Client: The target is a DUF1320 domain-containing protein from a Nitrososphaeria archaeon. Its site is a hydrophobic patch on helices, bordered by acidic side chains and arginines, so a binder has to cover a greasy surface while accommodating both kinds of charge.

The target sequence is: MYGSVEEVKVRLGMDVNDPTHDRTIVSFIEEADALIDAVLEANGIRTPLEDPPGRVRKLSSTIASLLFVAWRSQRRDDVVTYLRSVREELRAFAEDLRSRAGIELTGETD

The starting minibinder, of 84 residues, is: MSEAAERALRQAREVLSEYLEEVKRSGADPATVDRAKDETREAEEEAKAILEAYPDEEGIDRAYSIVLGAILSMAREAKESRRQ

Computed backbone of the complex, before any changes:
Amino acid sequence: MYGSVEEVKVRLGMDVNDPTHDRTIVSFIEEADALIDAVLEANGIRTPLEDPPGRVRKLSSTIASLLFVAWRSQRRDDVVTYLRSVREELRAFAEDLRSRAGIELTGETD
Amino acid sequence: MSEAAERALRQAREVLSEYLEEVKRSGADPATVDRAKDETREAEEEAKAILEAYPDEEGIDRAYSIVLGAILSMAREAKESRRQ
């Protein structure tokens, strides 16, 4: 899992110690991660990421939070619009990783 | 159909196409890709029918529910396909 249940609860204004929605939130994180993995694999990055950077962890939790809100309030246009931007951000992330892998030097430069 | 409903249908078509392309290139097996193509076509057809019948905010939300479900389903199936 790239996102976290705790981060989703914080984003939703939930008590992090309240377990009521934990299984539902985990399910939405799993769906978010499947979307992320599809875009990364399409752009040459093997998944799952073993040590996902903060930007990937944030995307997962954000998508899962939006899925939770859509599930409860029937506001899907925000999620659909966001998914278009997620695709672009993940393609840029994949390009950055591939560029770094192709340019390995003793000094760190990007 | 209302301007809002027409805009929603255009966005639905675009996002379905965008994620279908990601699934096609993600290493999913051919049967999974074929199901994603069918699911995408069916979701677009159903979204269009809903928006033609109900071009208001409730119809738009229902159309987006169908589109979102298709996107999530094809991403999940693609992930499961790659794990085999």

How do they meet?

Consultant: Every structure and every change in binding here is a prediction, with no measurement behind it. The binder uses helices 1 and 3. Its V15, Y19, L68, I71 and L72 cover the target's L35, L67, V79, V80 and L83, with salt bridges around them. Each design is compared with the parent sequence, meaning the best one so far.

Client: What does the replacement L68→M do?

Consultant: It gives a far poorer predicted binder. On binder helix 3, L68 rests against the target's L67 and V79, whereas the methionine design has no reliable placement. Both side chains are hydrophobic, so methionine's longer, more flexible shape may be the difficulty.

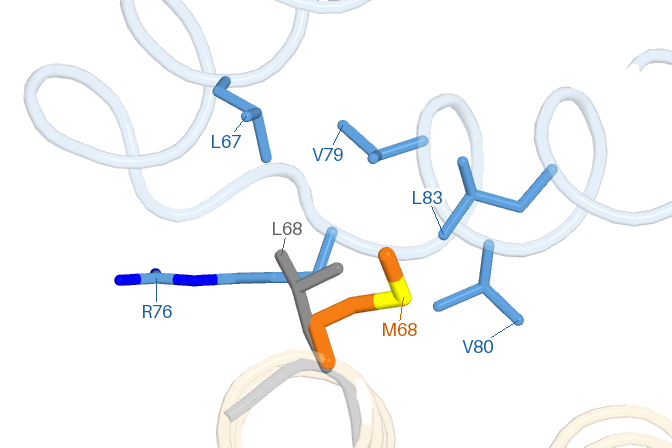
L68→M is overlaid on the parent's pose, with the old side chain gray, the new one orange, and target residues including L67 and V79 blue. Dashes in these pictures mark polar contacts in a single prediction; only those that persist from model to model count as bonds in the text.

Client: And Y19→F + E22→Q + L72→Q?

Consultant: That design is far inferior by the score, and how it sits is uncertain. In the parent, Y19 hydrogen-bonds to the backbone of target L83, E22 pairs with target R87 and R91, and L72 touches target E31, L35 and L67. A hydroxyl, a charge and a hydrophobic side chain go together, so none can be singled out.

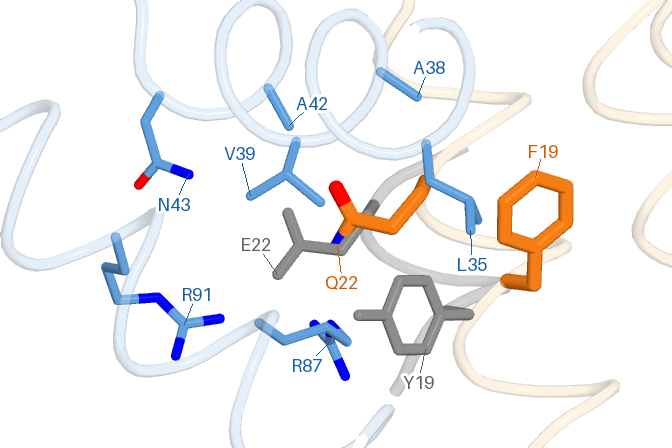
E22→Q and Y19→F are shown with target L35, V39, R87 and R91.

Client: How does E22→G + D61→E + K79→F fare?

Consultant: It is a much poorer predicted binder, with no dependable pose. All three original residues form salt bridges: E22 with target R87 and R91, D61 with target R76, and K79 with target D37. Two of those charges vanish and the other moves outward, while glycine may also loosen helix 1.

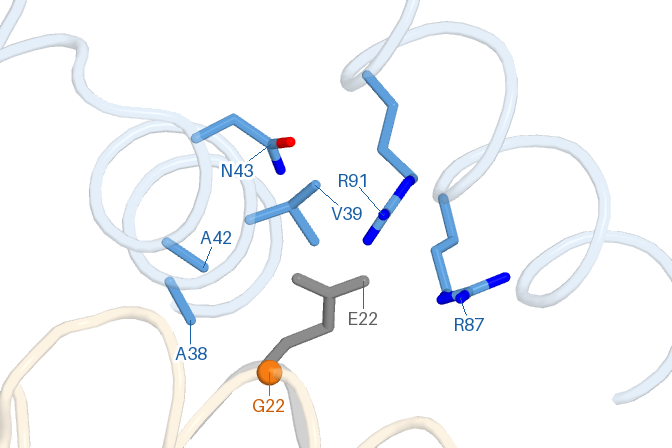
E22→G is overlaid on the parent's pose beside target V39, R87 and R91.

Client: What about A47→V + D61→S?

Consultant: By the score it is far inferior, and no convincing complex emerges. A47, on binder helix 2, has no steady contact with the target. D61, on helix 3, engages both the backbone and the charge of target R76. Serine cannot keep that salt bridge, which is a plausible cause, though not an isolated one.

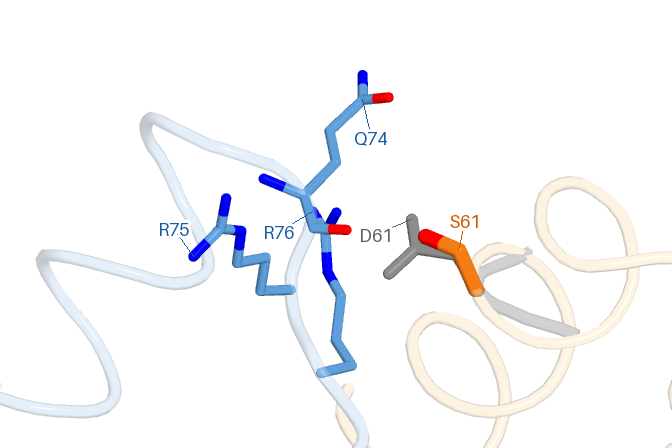
D61→S is overlaid on the parent's pose near target Q74, R75 and R76.

Client: What happens with Y19→H + S26→T?

Consultant: This is a far poorer predicted binder whose placement is unresolved. Binder Y19 lies against target L35, L83 and R87, and S26, in a loop, touches target A38. The smaller, more polar histidine may cover the leucines badly, but threonine's added bulk could also matter.

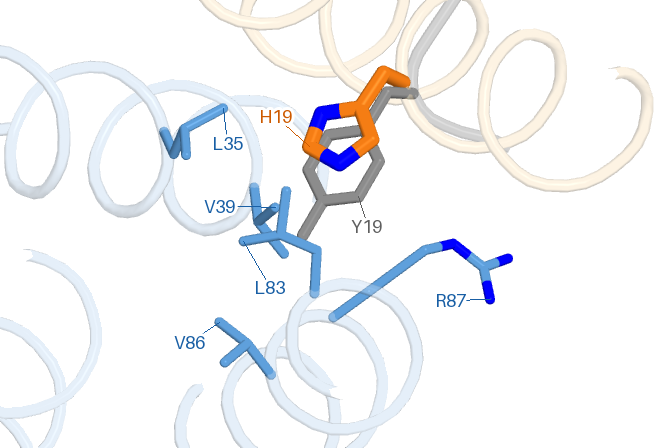
Y19→H is overlaid on the parent's pose among target L35, L83 and R87.

Client: And Q11→M + E18→K?

Consultant: The pair is far inferior by the score, without a trustworthy pose. On helix 1, Q11 touches target V80 and hydrogen-bonds to target T81, while E18 forms a salt bridge with target R84. Methionine gives up the polar amide, and lysine probably brings repulsion from the target's R84 and R87.

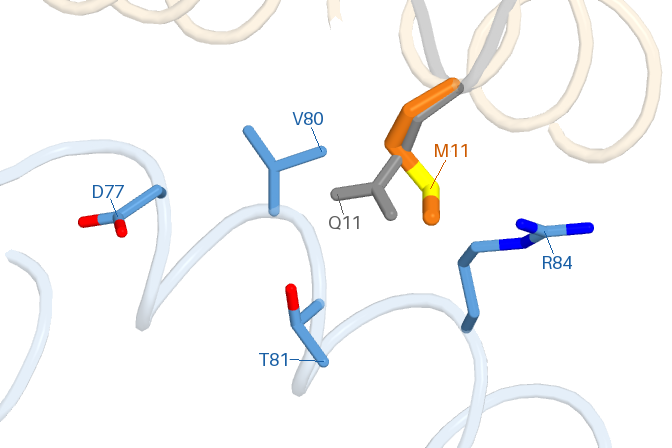
Q11→M is overlaid on the parent's pose beside target V80, T81 and R84.

Client: What comes of Y19→P + Y64→Q?

Consultant: A much poorer predicted binder, which cannot be placed with confidence. The binder loses the ring lying on target L35 and L83, and also Y64's ring against target R76, D77 and V80. Proline may additionally distort helix 1.

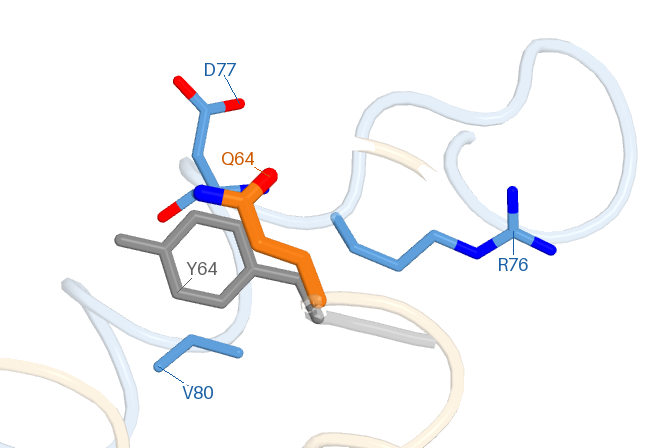
Y64→Q is overlaid on the parent's pose near target R76, D77 and V80.

Client: How about K79→L alone?

Consultant: It is far inferior by the score, and its binding arrangement is unclear. K79, on helix 3, touches target A34 and pairs with target D37. Leucine offers hydrocarbon but no charge, which suggests that the salt bridge matters.

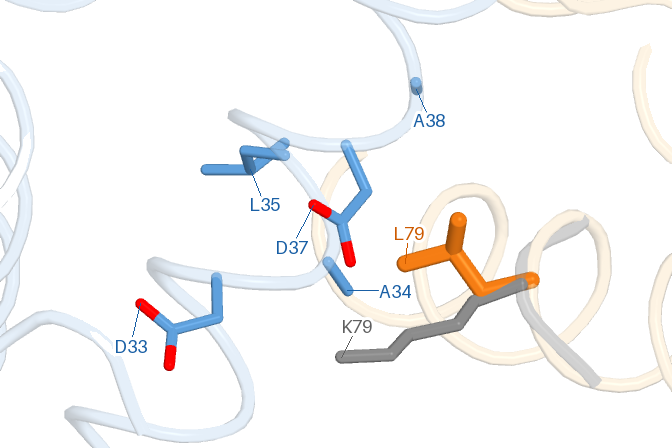
K79→L is overlaid on the parent's pose beside target A34 and D37.

Client: And L68→V?

Consultant: It is about level by the score, so the starting sequence remains the parent. Valine keeps the contact with target V79 but no longer reaches target L67. Set beside methionine, this suggests that a compact, branched shape counts for more than reach.

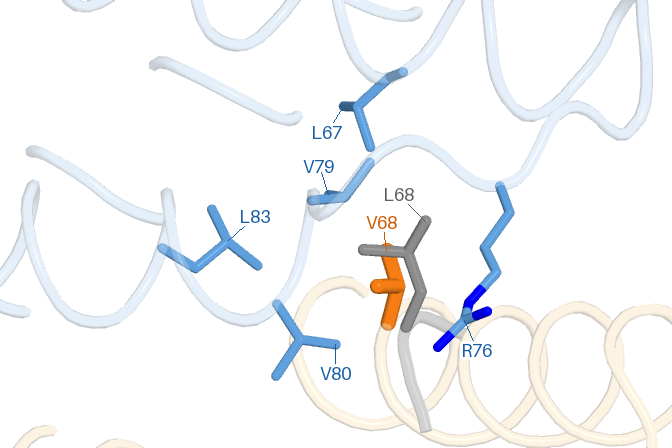
L68→V is shown with target L67, V79 and L83.

Client: What does Q11→L do?

Consultant: It makes a better predicted binder, which becomes the parent sequence. Leucine stays against target V80 and gives up the hydrogen bond to target T81. A nonpolar neighbour for that valine, perhaps helped by leucine's preference for helices, seems to outweigh the lost bond.

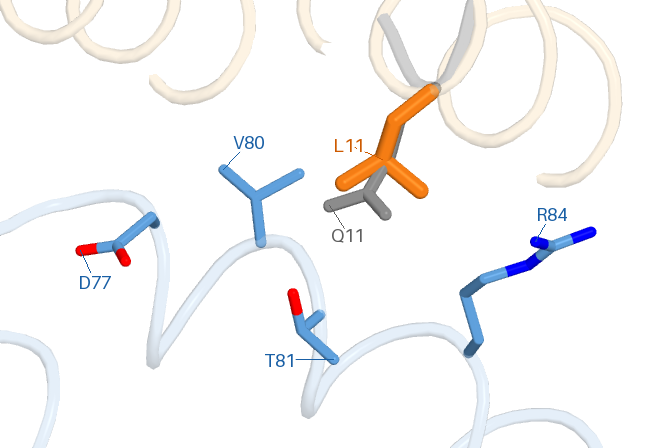
Q11→L is shown with target V80, T81 and R84.

Client: How does S65→E + L68→Y compare with that parent?

Consultant: It is far inferior by the score, with no settled pose. In the parent, S65 touches target R76, and L68 meets target L67 and V79. Glutamate could in principle suit the arginine, so crowding by the bulky tyrosine is my guess, although the two effects are not separated.

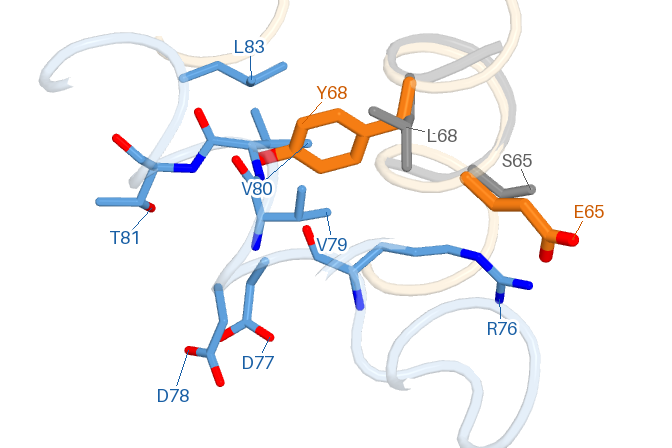
L68→Y and S65→E are overlaid on the parent's pose near target R76, V79 and L83.

Client: And D61→G + L72→D + R76→E?

Consultant: The result is a far poorer predicted binder, lacking a reliable placement. Glycine removes the salt bridge to target R76. Aspartate puts a charge where L72 meets target E31, L35 and L67. The binder's own R76 pairs with target E31, so reversing its charge probably adds repulsion.

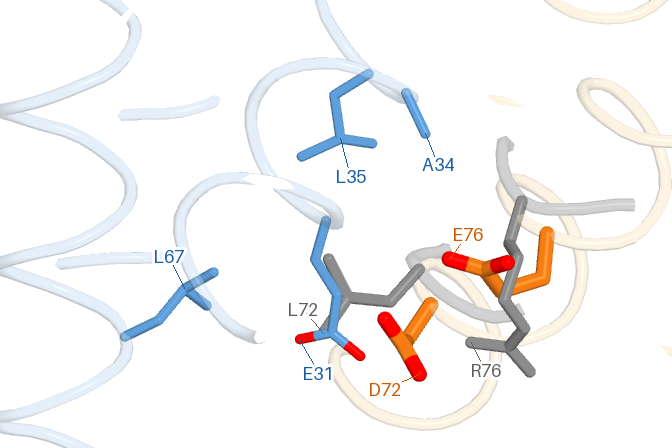
L72→D and R76→E are overlaid on the parent's pose beside target E31, L35 and L67.

Client: What about Y19→M + D61→E?

Consultant: By the score this design is far inferior, and the complex is poorly defined. Methionine lacks tyrosine's ring and cannot donate its hydrogen bond to target L83. Glutamate keeps the charge, but its extra length may spoil the fit with target Q74 and R76. Either could be responsible.

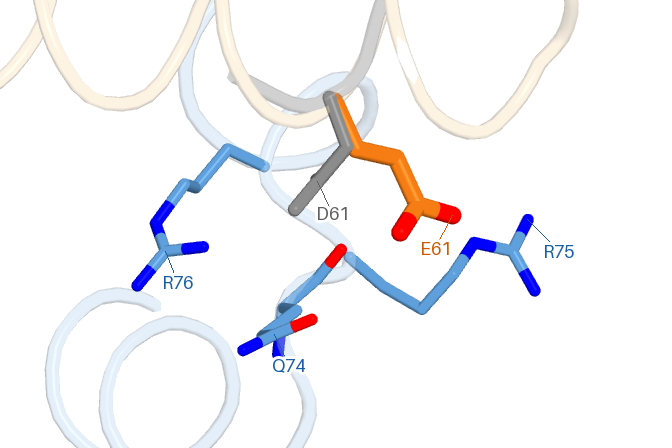
D61→E is overlaid on the parent's pose near target Q74, R75 and R76.

Client: What happens with Y19→W + Y54→D + G69→S?

Consultant: It is superior by the score, and all three replacements join L11 in the parent sequence. Tryptophan keeps target L35 and L83 and also reaches V39 and V86. In this model it lacks tyrosine's contact with target R87 and the backbone hydrogen bond, and binder E22 leaves target A42. Binder positions 54, in a loop, and 69, on helix 3, have no steady target contact before or after. Broader hydrophobic coverage by the larger ring is a reasonable explanation, but no design isolates it.

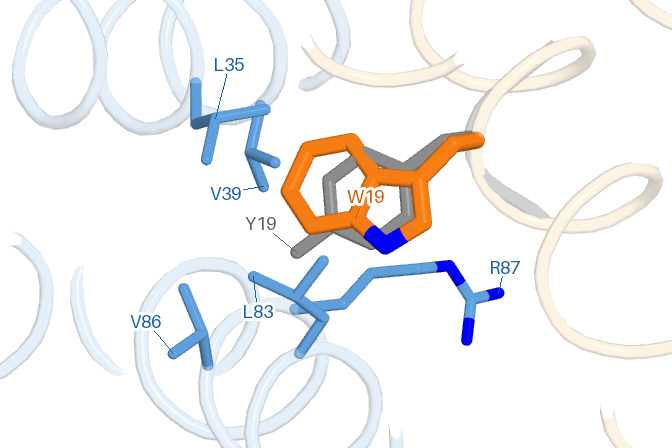
Y19→W is shown with target L35, V39, L83, V86 and R87.

Client: And A47→V + V67→A?

Consultant: This is a better predicted binder, and both replacements are carried forward. Neither position, on helices 2 and 3 respectively, steadily touches the target in either form, so direct contacts do not explain it. Elsewhere, binder L11 gains contact with target T81, and binder L68 with target R76, perhaps because the helices settle differently. Since valine is tolerated at 47 here, D61→S looks the likelier culprit in their earlier pairing, though the background differs.

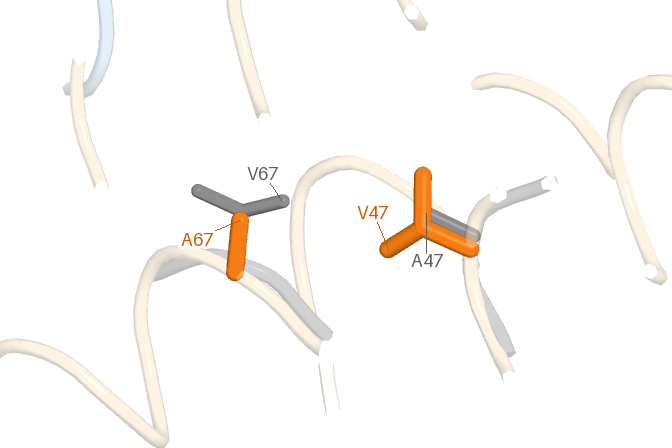
A47→V and V67→A are shown, with no target residue near enough to draw.

Client: How does L11→R + W19→Y + K79→R fare?

Consultant: It is far inferior by the score. R11 hydrogen-bonds to target T81 but loses leucine's snug fit against V80 and T81. Y19 lacks the contact with target V86 and the bond to the L83 backbone, both of which W19 makes in the current parent. R79 keeps target A34 and D37 and adds a bond to the backbone of target E30. Binder E57 gains a salt bridge with target R75, while S26 and L68 let go of target A38 and R76 respectively. The new polar contacts apparently do not repay the lost nonpolar ones.

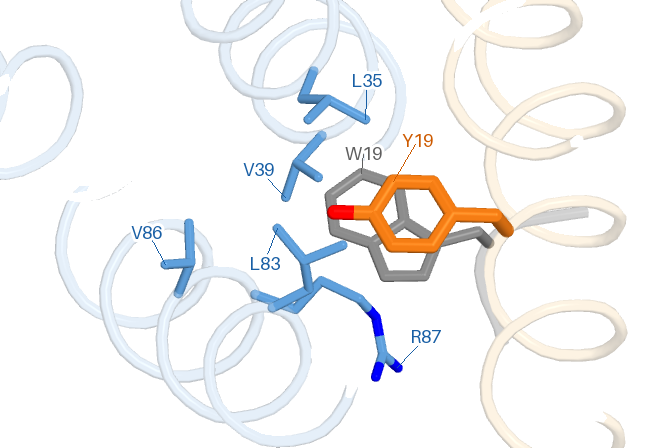
W19→Y is shown with target L35, V39, L83, V86 and R87.

Client: And K79→F?

Consultant: A far poorer predicted binder results, with no credible pose. Lysine lies against target A34 and pairs with D37, and phenylalanine cannot supply that charge. As with leucine, the likely lesson is that this acidic edge needs a positive partner.

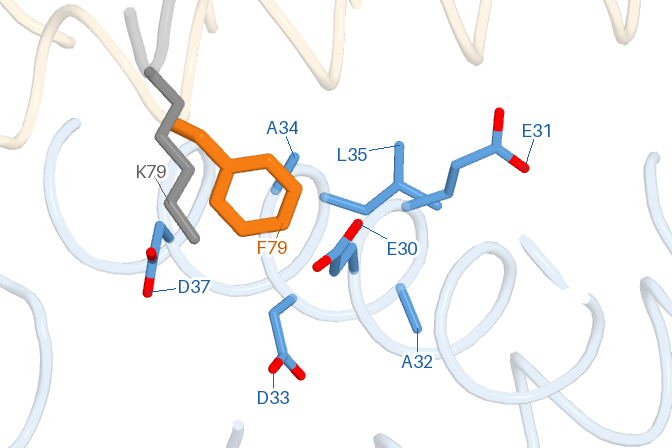
K79→F is overlaid on the parent's pose beside target D33, A34 and D37.

Client: Which design is best overall?

Consultant: The one carrying Q11→L + Y19→W + A47→V + Y54→D + V67→A + G69→S. It is a far better predicted binder than the start, and its interface is modelled with confidence.

Its sequence is: MSEAAERALRLAREVLSEWLEEVKRSGADPATVDRAKDETREAEEEVKAILEADPDEEGIDRAYSIALSAILSMAREAKESRRQ

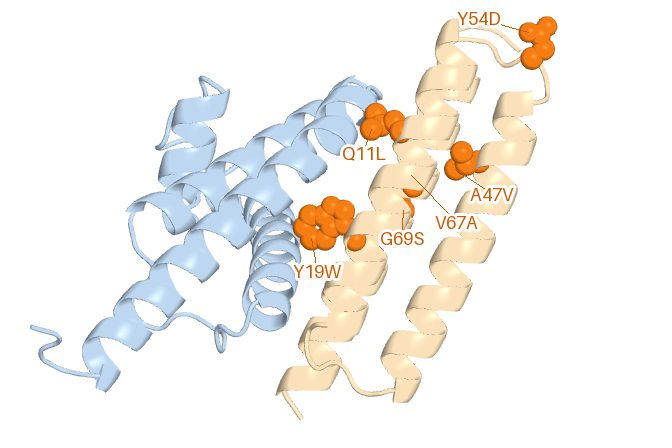
The whole final complex shows the target in pale blue and the binder in pale orange, with side chains that differ from the start as orange spheres.

Client: So what does this target want from a binder?

Consultant: The predictions favor a hydrophobic centre built from helices 1 and 3. That means leucine at binder position 11 against target V80, and a compact, branched leucine or valine at 68 against target V79. The best design also has tryptophan at 19 spanning target L35, V39, L83 and V86, although it arrives with other replacements. Binder V15, Y64, I71, L72 and A75 complete the cover.

Around the rim, they favor matched charges: binder E14, E18 and E22 facing target R84, R87 and R91, binder D61 facing target R76, and binder K79 and R82 facing target D37 and E41. The evidence is clearest at 79, while the other charges are changed only in combinations or left untested.

They argue against hydrophobic replacements at 79 and methionine at 68. Less certainly, because the evidence comes from combined replacements, they disfavor a bulky ring at 68, smaller side chains at 19, polar ones at 72, altering D61, and removing or reversing the acidic charges on helix 1.